The target was a CopG family transcriptional regulator from Gammaproteobacteria, possibly just one domain of it. Its site was mostly helical, with hydrophobic side chains bordered by charged ones.

Target sequence: MPNKTKVSFAVPTNLKNELQEHVIKDGYGLRGKSKWISEAVESLFEYNEFLELISYSDEMYGFDQIETAVLDYSLKHKLDKAVVEIRKEFPTLEGVKSRIMRTAVLQRILRS

Starting nanobody: EVQLVESGGGLVQAGGSLRLSCVASGINPRLNAMAWYRQPPGNERDWVATILGKLLEYADSVKGRFTVSRDNAKNTLYLQMNSLEPEDTATYYCWDLLRSIWGQGTLVTVSS

In silico complex, binder last:
């Protein structure tokens, strides 16, 4: 059985470019993007107020690019549970998975 | 299109305070994914503080002394710096991640 699964999310071009630059700057290898993103997502889940952070309107514009990350099963499971939990609290919020993934990337970049 | 201009730097004695401003101009200047960095003389640029939506994060070296705030009506990001020490001497920059722009910097010199 596969231990990993692919997750795709929409991003602005500028965020995609910053992600690429930080993966390189942080010394990750050819397949290091998924590890870099996975670490960012785990870090976001450790933030006590992340549900509140995700629930606000995403003020980004120009979601003209797609990013992908390969997540291990345990992290994918946490992500799926977070999506369900957020949709219960905010049933009209759209794009919850993409919001989580983008916010994780933003948080890690902005602290670098 | 969008420009960031820092101001408020200057010479201050140790123990003193300064408030830096980062004024954004241009079409739809939103300040939701922003950071302050500083570059001490002869050194690399260091992260100081981040604002991401309502998330505020600070480097350990400034936590408790520096505060970030935002005034969206004035399109201005602030860095309030209290209890300044000579090691805080640096050029301070604001950064808008989503627009991929830096300000030109404002010099802070803290003397004994």
């Amino acid at each position: 059985m596969p231990n990993k699964t692919k997750v795709s999310f929409a991003v602005p071009t500028n965020l995609k470019n910053e992600l690429q630059e930080h993966v390189i700057k942080d010394g990750y290898g050819l397949r290091g993007k998924s590890k870099w993103i996975s670490e960012a997502v785990e870090s976001l889940f450790e933030y006590n107020e992340f549900l509140e952070l995700i629930s606000y309107s995403d003020e980004m514009y120009g979601f003209d690019q797609i990013e992908t990350a390969v997540l291990d099963y345990s992290l994918k499971h946490k992500l799926d549970k977070a999506v369900v939990e957020i949709r219960k609290e905010f049933p009209t919020l759209e794009g919850v998975k993409s919001r989580i993934m983008r916010t994780a990337v933003l948080q890690r970049i902005l602290r670098s | 299109e969008v420009q960031l201009v820092e101001s408020g730097g200057g010479l201050v004695q140790a123990g003193g305070s300064l408030r830096l401003s980062c004024v954004a101009s241009g079409i739809n200047p939103r300040l939701n994914a922003m950071a302050w960095y500083r570059q001490p003389p002869g050194n690399e640029r260091d992260w100081v503080a981040t604002i991401l939506g309502k998330l505020l994060e600070y480097a350990d070296s400034v936590k408790g002394r520096f505060t970030v705030s935002r005034d969206n009506a004035k399109n201005t990001l602030y860095l309030q710096m209290n209890s300044l020490e000579p090691e805080d001497t640096a050029t301070y920059y604001c950064w808008d991640l989503l627009r991929s722009i830096w300000g030109q910097g404002t010099l802070v010199t803290v003397s004994s």

Every structure and binding effect below was computed rather than measured. Numbering runs sequentially along each chain, without an antibody scheme. Mutations were always in the binder, and each mutant was compared with the parent sequence, meaning the best design up to then.

## p.Ala33Ile and p.Glu57Trp

Ala33 in CDR1 grazed target Leu106 and Leu110, while Glu57 in CDR2 hydrogen-bonded to target Gln107 and formed a salt bridge with Arg111. The binder carrying both mutations was predicted to outperform the starting design, and became the parent sequence. Ile33 packed against both leucines, and Trp57 lay against target Tyr47, Leu53, Leu110 and Arg111, hydrogen-bonding to the tyrosine. Added hydrophobic burial probably outweighed the lost salt bridge.

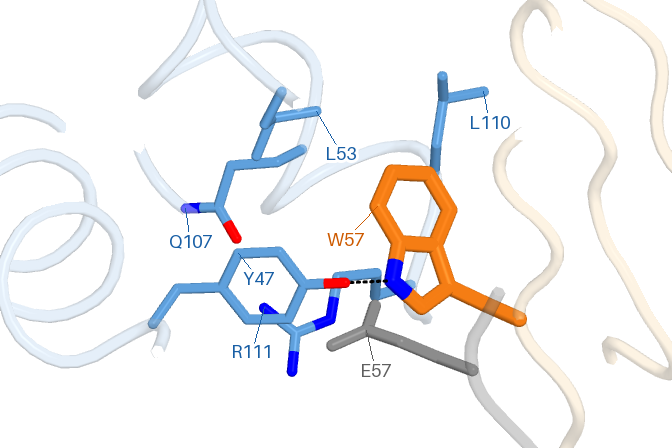
p.Glu57Trp near target Tyr47, Leu110 and Arg111, with the old side chain gray, the new one orange and target residues blue. Dashes in these pictures mark polar contacts in a single prediction; the text goes by what most predictions agree on, which may be fewer bonds.

## p.Leu52Lys

Leu52 in CDR2 touched target Tyr56, Glu59 and Leu106. This mutation was predicted to lower affinity sharply. No reliable pose emerged, but a charge probably suited this largely nonpolar patch poorly.

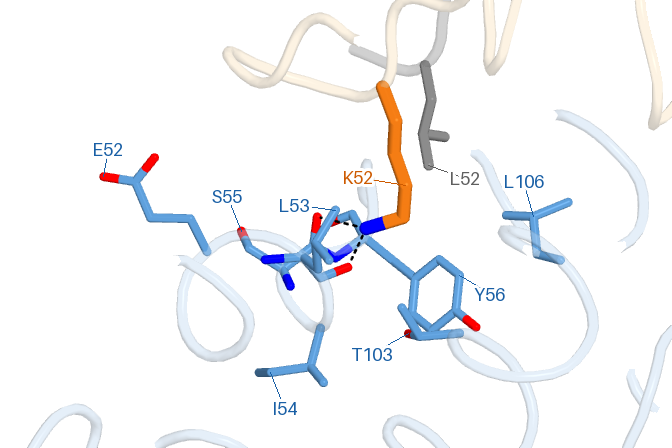
p.Leu52Lys near target Leu53, Tyr56 and Leu106.

## p.Asn32Gly and p.Trp57Glu

Asn32 in CDR1 only brushed target Glu59, whereas Trp57 covered the Tyr47 to Arg111 patch. With both mutations, the complex was expected to form less readily. Glu57 regained its salt bridge and bonded to target Tyr47, but lacked the ring's packing. That loss was the likelier cause, though glycine may also have loosened CDR1.

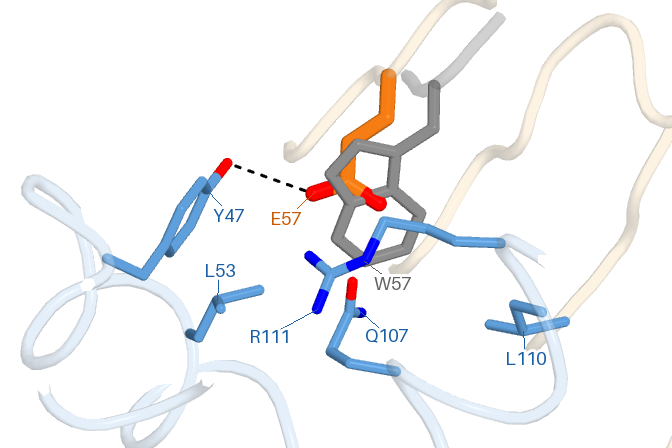
p.Trp57Glu near target Tyr47, Leu53 and Arg111.

## p.Leu52Phe

Leu52 still rested on target Tyr56, Glu59 and Leu106. The mutant was predicted to bind more avidly and became the parent sequence. Phe52 reached target Leu53, Tyr56, Leu106, Gln107 and Leu110, so the ring apparently filled the space between them better. Binder Ile33 shifted from Leu106 and Leu110 to Tyr56.

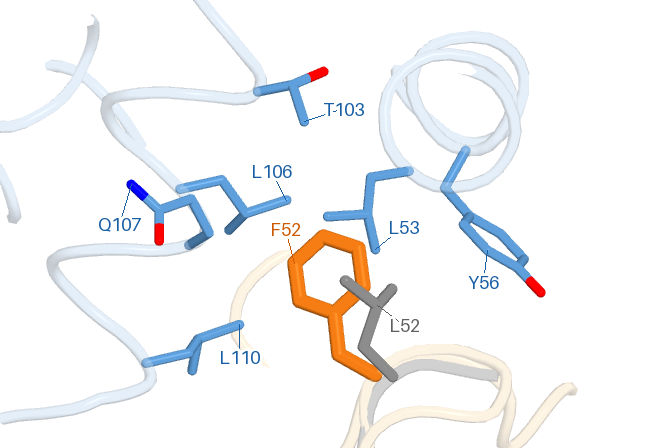
p.Leu52Phe near target Leu53, Tyr56 and Leu110, with the old binder laid onto the new pose.

## p.Phe52Trp

Phe52 sat among the target's leucines and Tyr56. The binder carrying tryptophan roughly matched the parent sequence in predicted binding and was not kept. Trp52 retained those contacts, reached target Thr103 and hydrogen-bonded to the Leu53 backbone. Phenylalanine may already have supplied most of the useful burial.

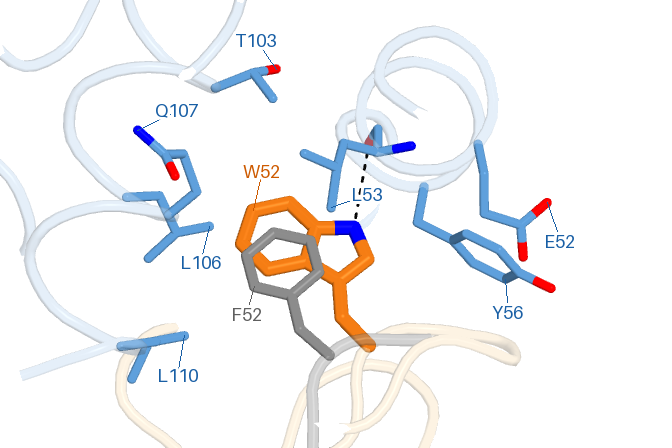
p.Phe52Trp near target Leu53, Tyr56 and Thr103.

## p.Ile33Leu

Ile33 packed against target Tyr56. Modelling classed the mutation as strongly affinity-lowering. Yet Leu33 kept Tyr56 and added Leu110, and binder Lys54 gained a salt bridge to target Glu52. The contacts did not explain this result.

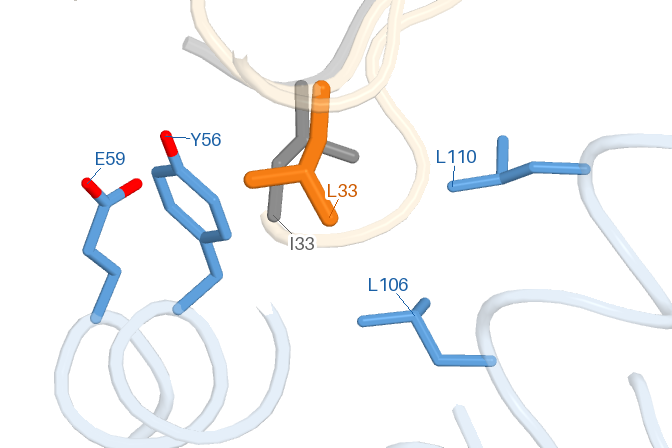
p.Ile33Leu near target Tyr56 and Leu110.

## p.Trp57Met

Trp57 hydrogen-bonded to target Tyr47 and packed against it, Gln107 and Arg111. With methionine, the complex was expected to form far less readily. Met57 touched only Arg111, suggesting that a flexible hydrophobic chain could not replace the broad indole ring.

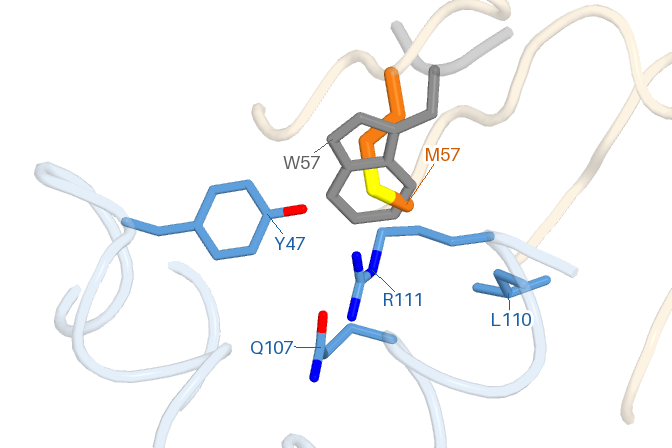
p.Trp57Met near target Tyr47, Gln107 and Arg111.

## p.Trp57Asn

This mutation removed the same ring from between target Tyr47 and Arg111. The mutant was predicted to bind much less avidly. Asn57 also kept only Arg111. Although it could donate a hydrogen bond, it was probably too short to reach the tyrosine.

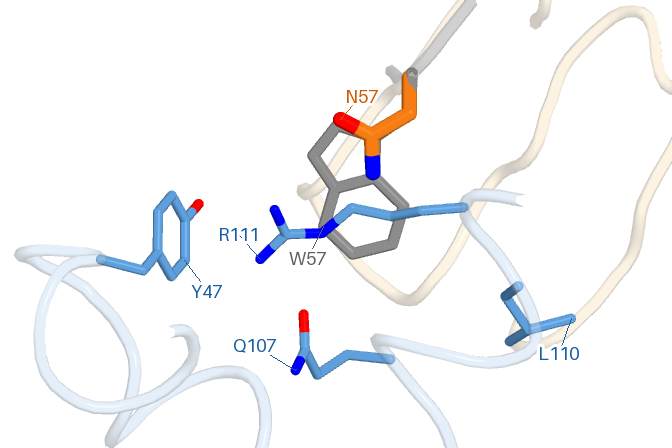
p.Trp57Asn near target Tyr47, Gln107 and Arg111.

## p.Phe52Ile and p.Leu97Met

Phe52 occupied its hydrophobic patch, while Leu97 in CDR3 touched target Glu18, Leu106 and Leu110 and bonded to Asn14 through its backbone. The binder carrying both mutations underperformed the parent sequence in predicted binding. Ile52 lost target Leu106 and Gln107, while Met97 gained Leu15 but lost Leu110 and the hydrogen bond. Either could have been responsible.

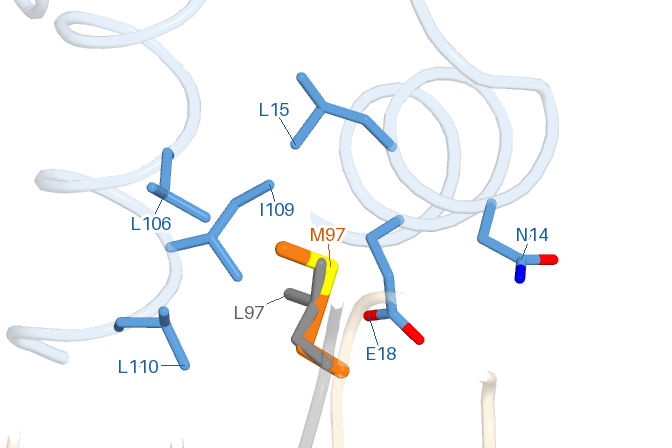
p.Leu97Met near target Asn14, Leu15 and Glu18.

## p.Trp95Tyr and p.Leu97Phe

Trp95 in CDR3 packed against target Glu18 and Leu110, both shared with Leu97. The pair was predicted to lower affinity. Tyr95 barely reached Glu18, while Phe97 kept the leucine's packing partners and added target Leu15, though without the Asn14 bond. Lost packing at binder position 95 plausibly dominated.

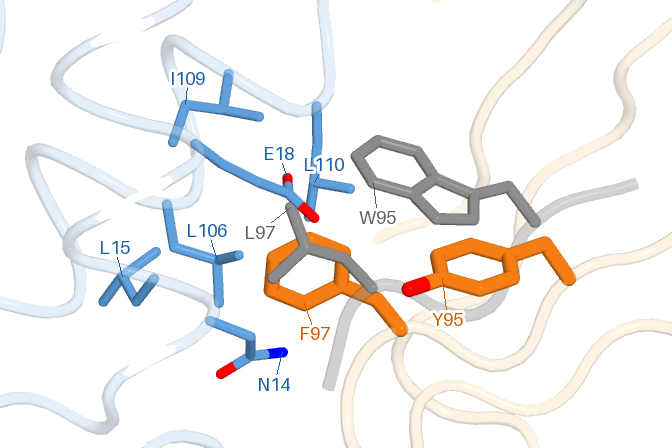
p.Trp95Tyr and p.Leu97Phe near target Leu15, Glu18 and Leu110.

## p.Trp95Val and p.Leu97Asn

Trp95 and Leu97 together covered target Glu18, Leu106 and Leu110. After these mutations, the complex was expected to form much less readily. Val95 made no lasting contact and Asn97 touched only Leu110, so most of the patch was probably left uncovered.

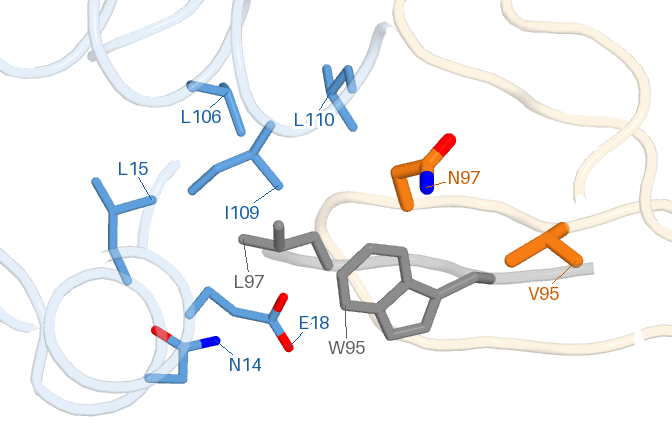
p.Trp95Val and p.Leu97Asn near target Glu18, Leu106 and Leu110.

## p.Ile33Met and p.Leu97Phe

Ile33 leaned on target Tyr56, and Leu97 on Glu18, Leu106 and Leu110. This mutant was predicted to bind more avidly and became the parent sequence. Met33 reached target Ser57 and Leu106. Phe97 kept the backbone bond to Asn14 and spread across Asn14, Leu15, Glu18, Met60 and Leu106. Broader coverage, this time with binder Trp95 intact, probably helped, but neither mutation was tested alone.

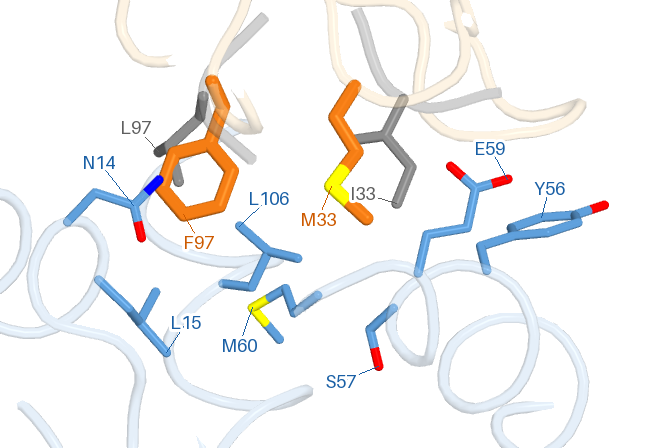
p.Ile33Met and p.Leu97Phe near target Leu15, Ser57, Met60 and Leu106.

## p.Lys54Asn and p.Phe97Leu

Lys54 in CDR2 packed against target Tyr56 and bonded to it through its backbone, while Phe97 spanned target Asn14 to Met60. The double mutant fell far below the parent sequence in predicted binding. Asn54 traded Tyr56 for a hydrogen bond to target Glu52, and Leu97 retreated to Leu106, Ile109 and Leu110. Both losses may have mattered.

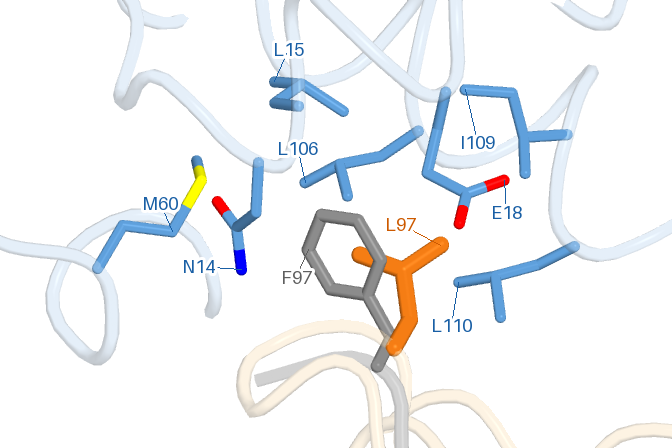
p.Phe97Leu near target Asn14, Met60 and Leu106.

## p.Trp95Ile and p.Phe97His

Trp95 touched target Glu18 and Leu110, and Phe97 covered the neighboring Leu15 and Met60. The pair was modelled as strongly affinity-lowering. Ile95 had no stable contact and His97 touched only Leu110. An aliphatic chain and a smaller, polar ring apparently could not replace the original aromatics.

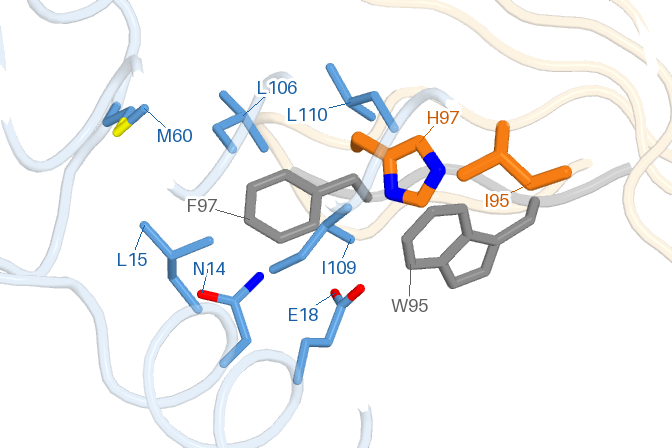
p.Trp95Ile and p.Phe97His near target Leu15, Glu18 and Leu110.

## p.Phe52Ser and p.Leu98Val

Phe52 packed around target Leu53, Tyr56 and Leu106, while Leu98 in CDR3 lay along Glu59, Met60 and Tyr61. With both mutations, the complex was expected to form far less readily. There was no trustworthy pose to inspect. Earlier mutants pointed to the lost ring as the likelier cause, although the shorter valine could have contributed.

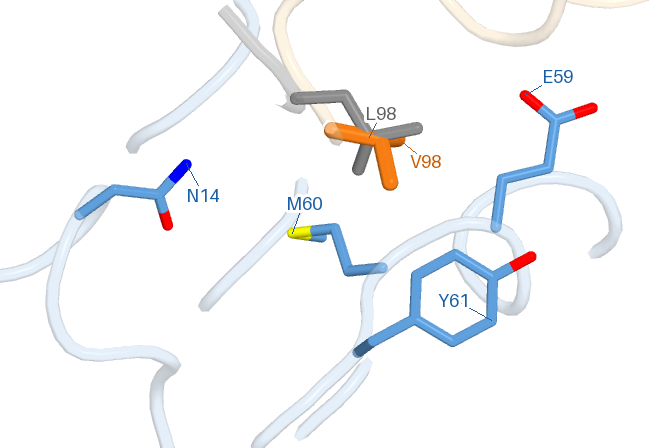
p.Leu98Val near target Glu59, Met60 and Tyr61.

## p.Thr50Gly

Thr50 in CDR2 packed against target Leu110 and hydrogen-bonded to its backbone. The mutant was predicted to bind more avidly and became the parent sequence. Gly50 hardly touched Leu110, but the binder's framework Trp47 took over both the packing and the hydrogen bond. Removing the side chain may have let that larger neighbor settle closer.

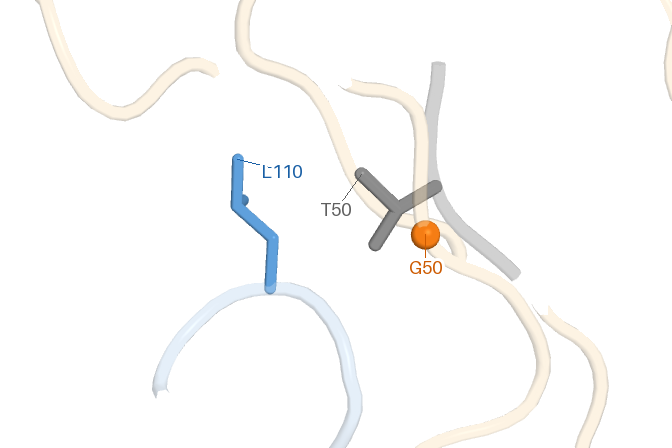
p.Thr50Gly near target Leu110.

## p.Arg30Ser

Arg30 in CDR1 formed a salt bridge with target Glu59. The binder carrying serine about matched the parent sequence in predicted binding and was not kept. Ser30 hydrogen-bonded to the same glutamate, suggesting that a neutral polar contact sufficed there.

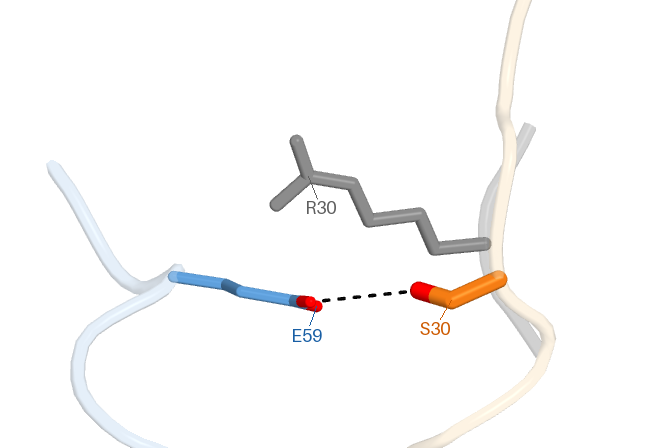
p.Arg30Ser near target Glu59.

## The overall design

The best design was the p.Thr50Gly mutant, which also carried p.Ala33Met, p.Leu52Phe, p.Glu57Trp and p.Leu97Phe relative to the start. It was predicted to bind far better than the starting nanobody, with a confidently modelled interface.

Final sequence: EVQLVESGGGLVQAGGSLRLSCVASGINPRLNMMAWYRQPPGNERDWVAGIFGKLLWYADSVKGRFTVSRDNAKNTLYLQMNSLEPEDTATYYCWDFLRSIWGQGTLVTVSS

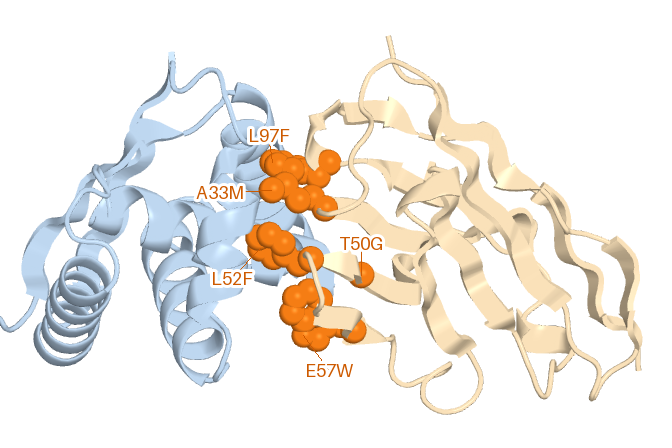
The final complex, with the target pale blue, the binder pale orange and side chains differing from the start as orange spheres.

The predictions favored large aromatics over the target's hydrophobic surface. The clearest cases were phenylalanine or tryptophan at binder position 52, against target Leu53, Tyr56, Leu106 and Leu110, and tryptophan at 57, between target Tyr47 and Arg111. Paired mutations also supported binder Trp95 against target Glu18 and Leu110, and binder Phe97, together with Met33, for covering target Leu15, Met60, Ser57 and Leu106. Glycine was preferred to threonine at binder position 50, where neighboring Trp47 could engage target Leu110, while arginine or serine at binder position 30 served for target Glu59.

The binder changes to avoid, by the same predictions, were a positive charge at 52, leucine at 33 and smaller side chains at 57. Every combination that shrank 52 or 95 also fared worse, as did those placing polar residues at 97.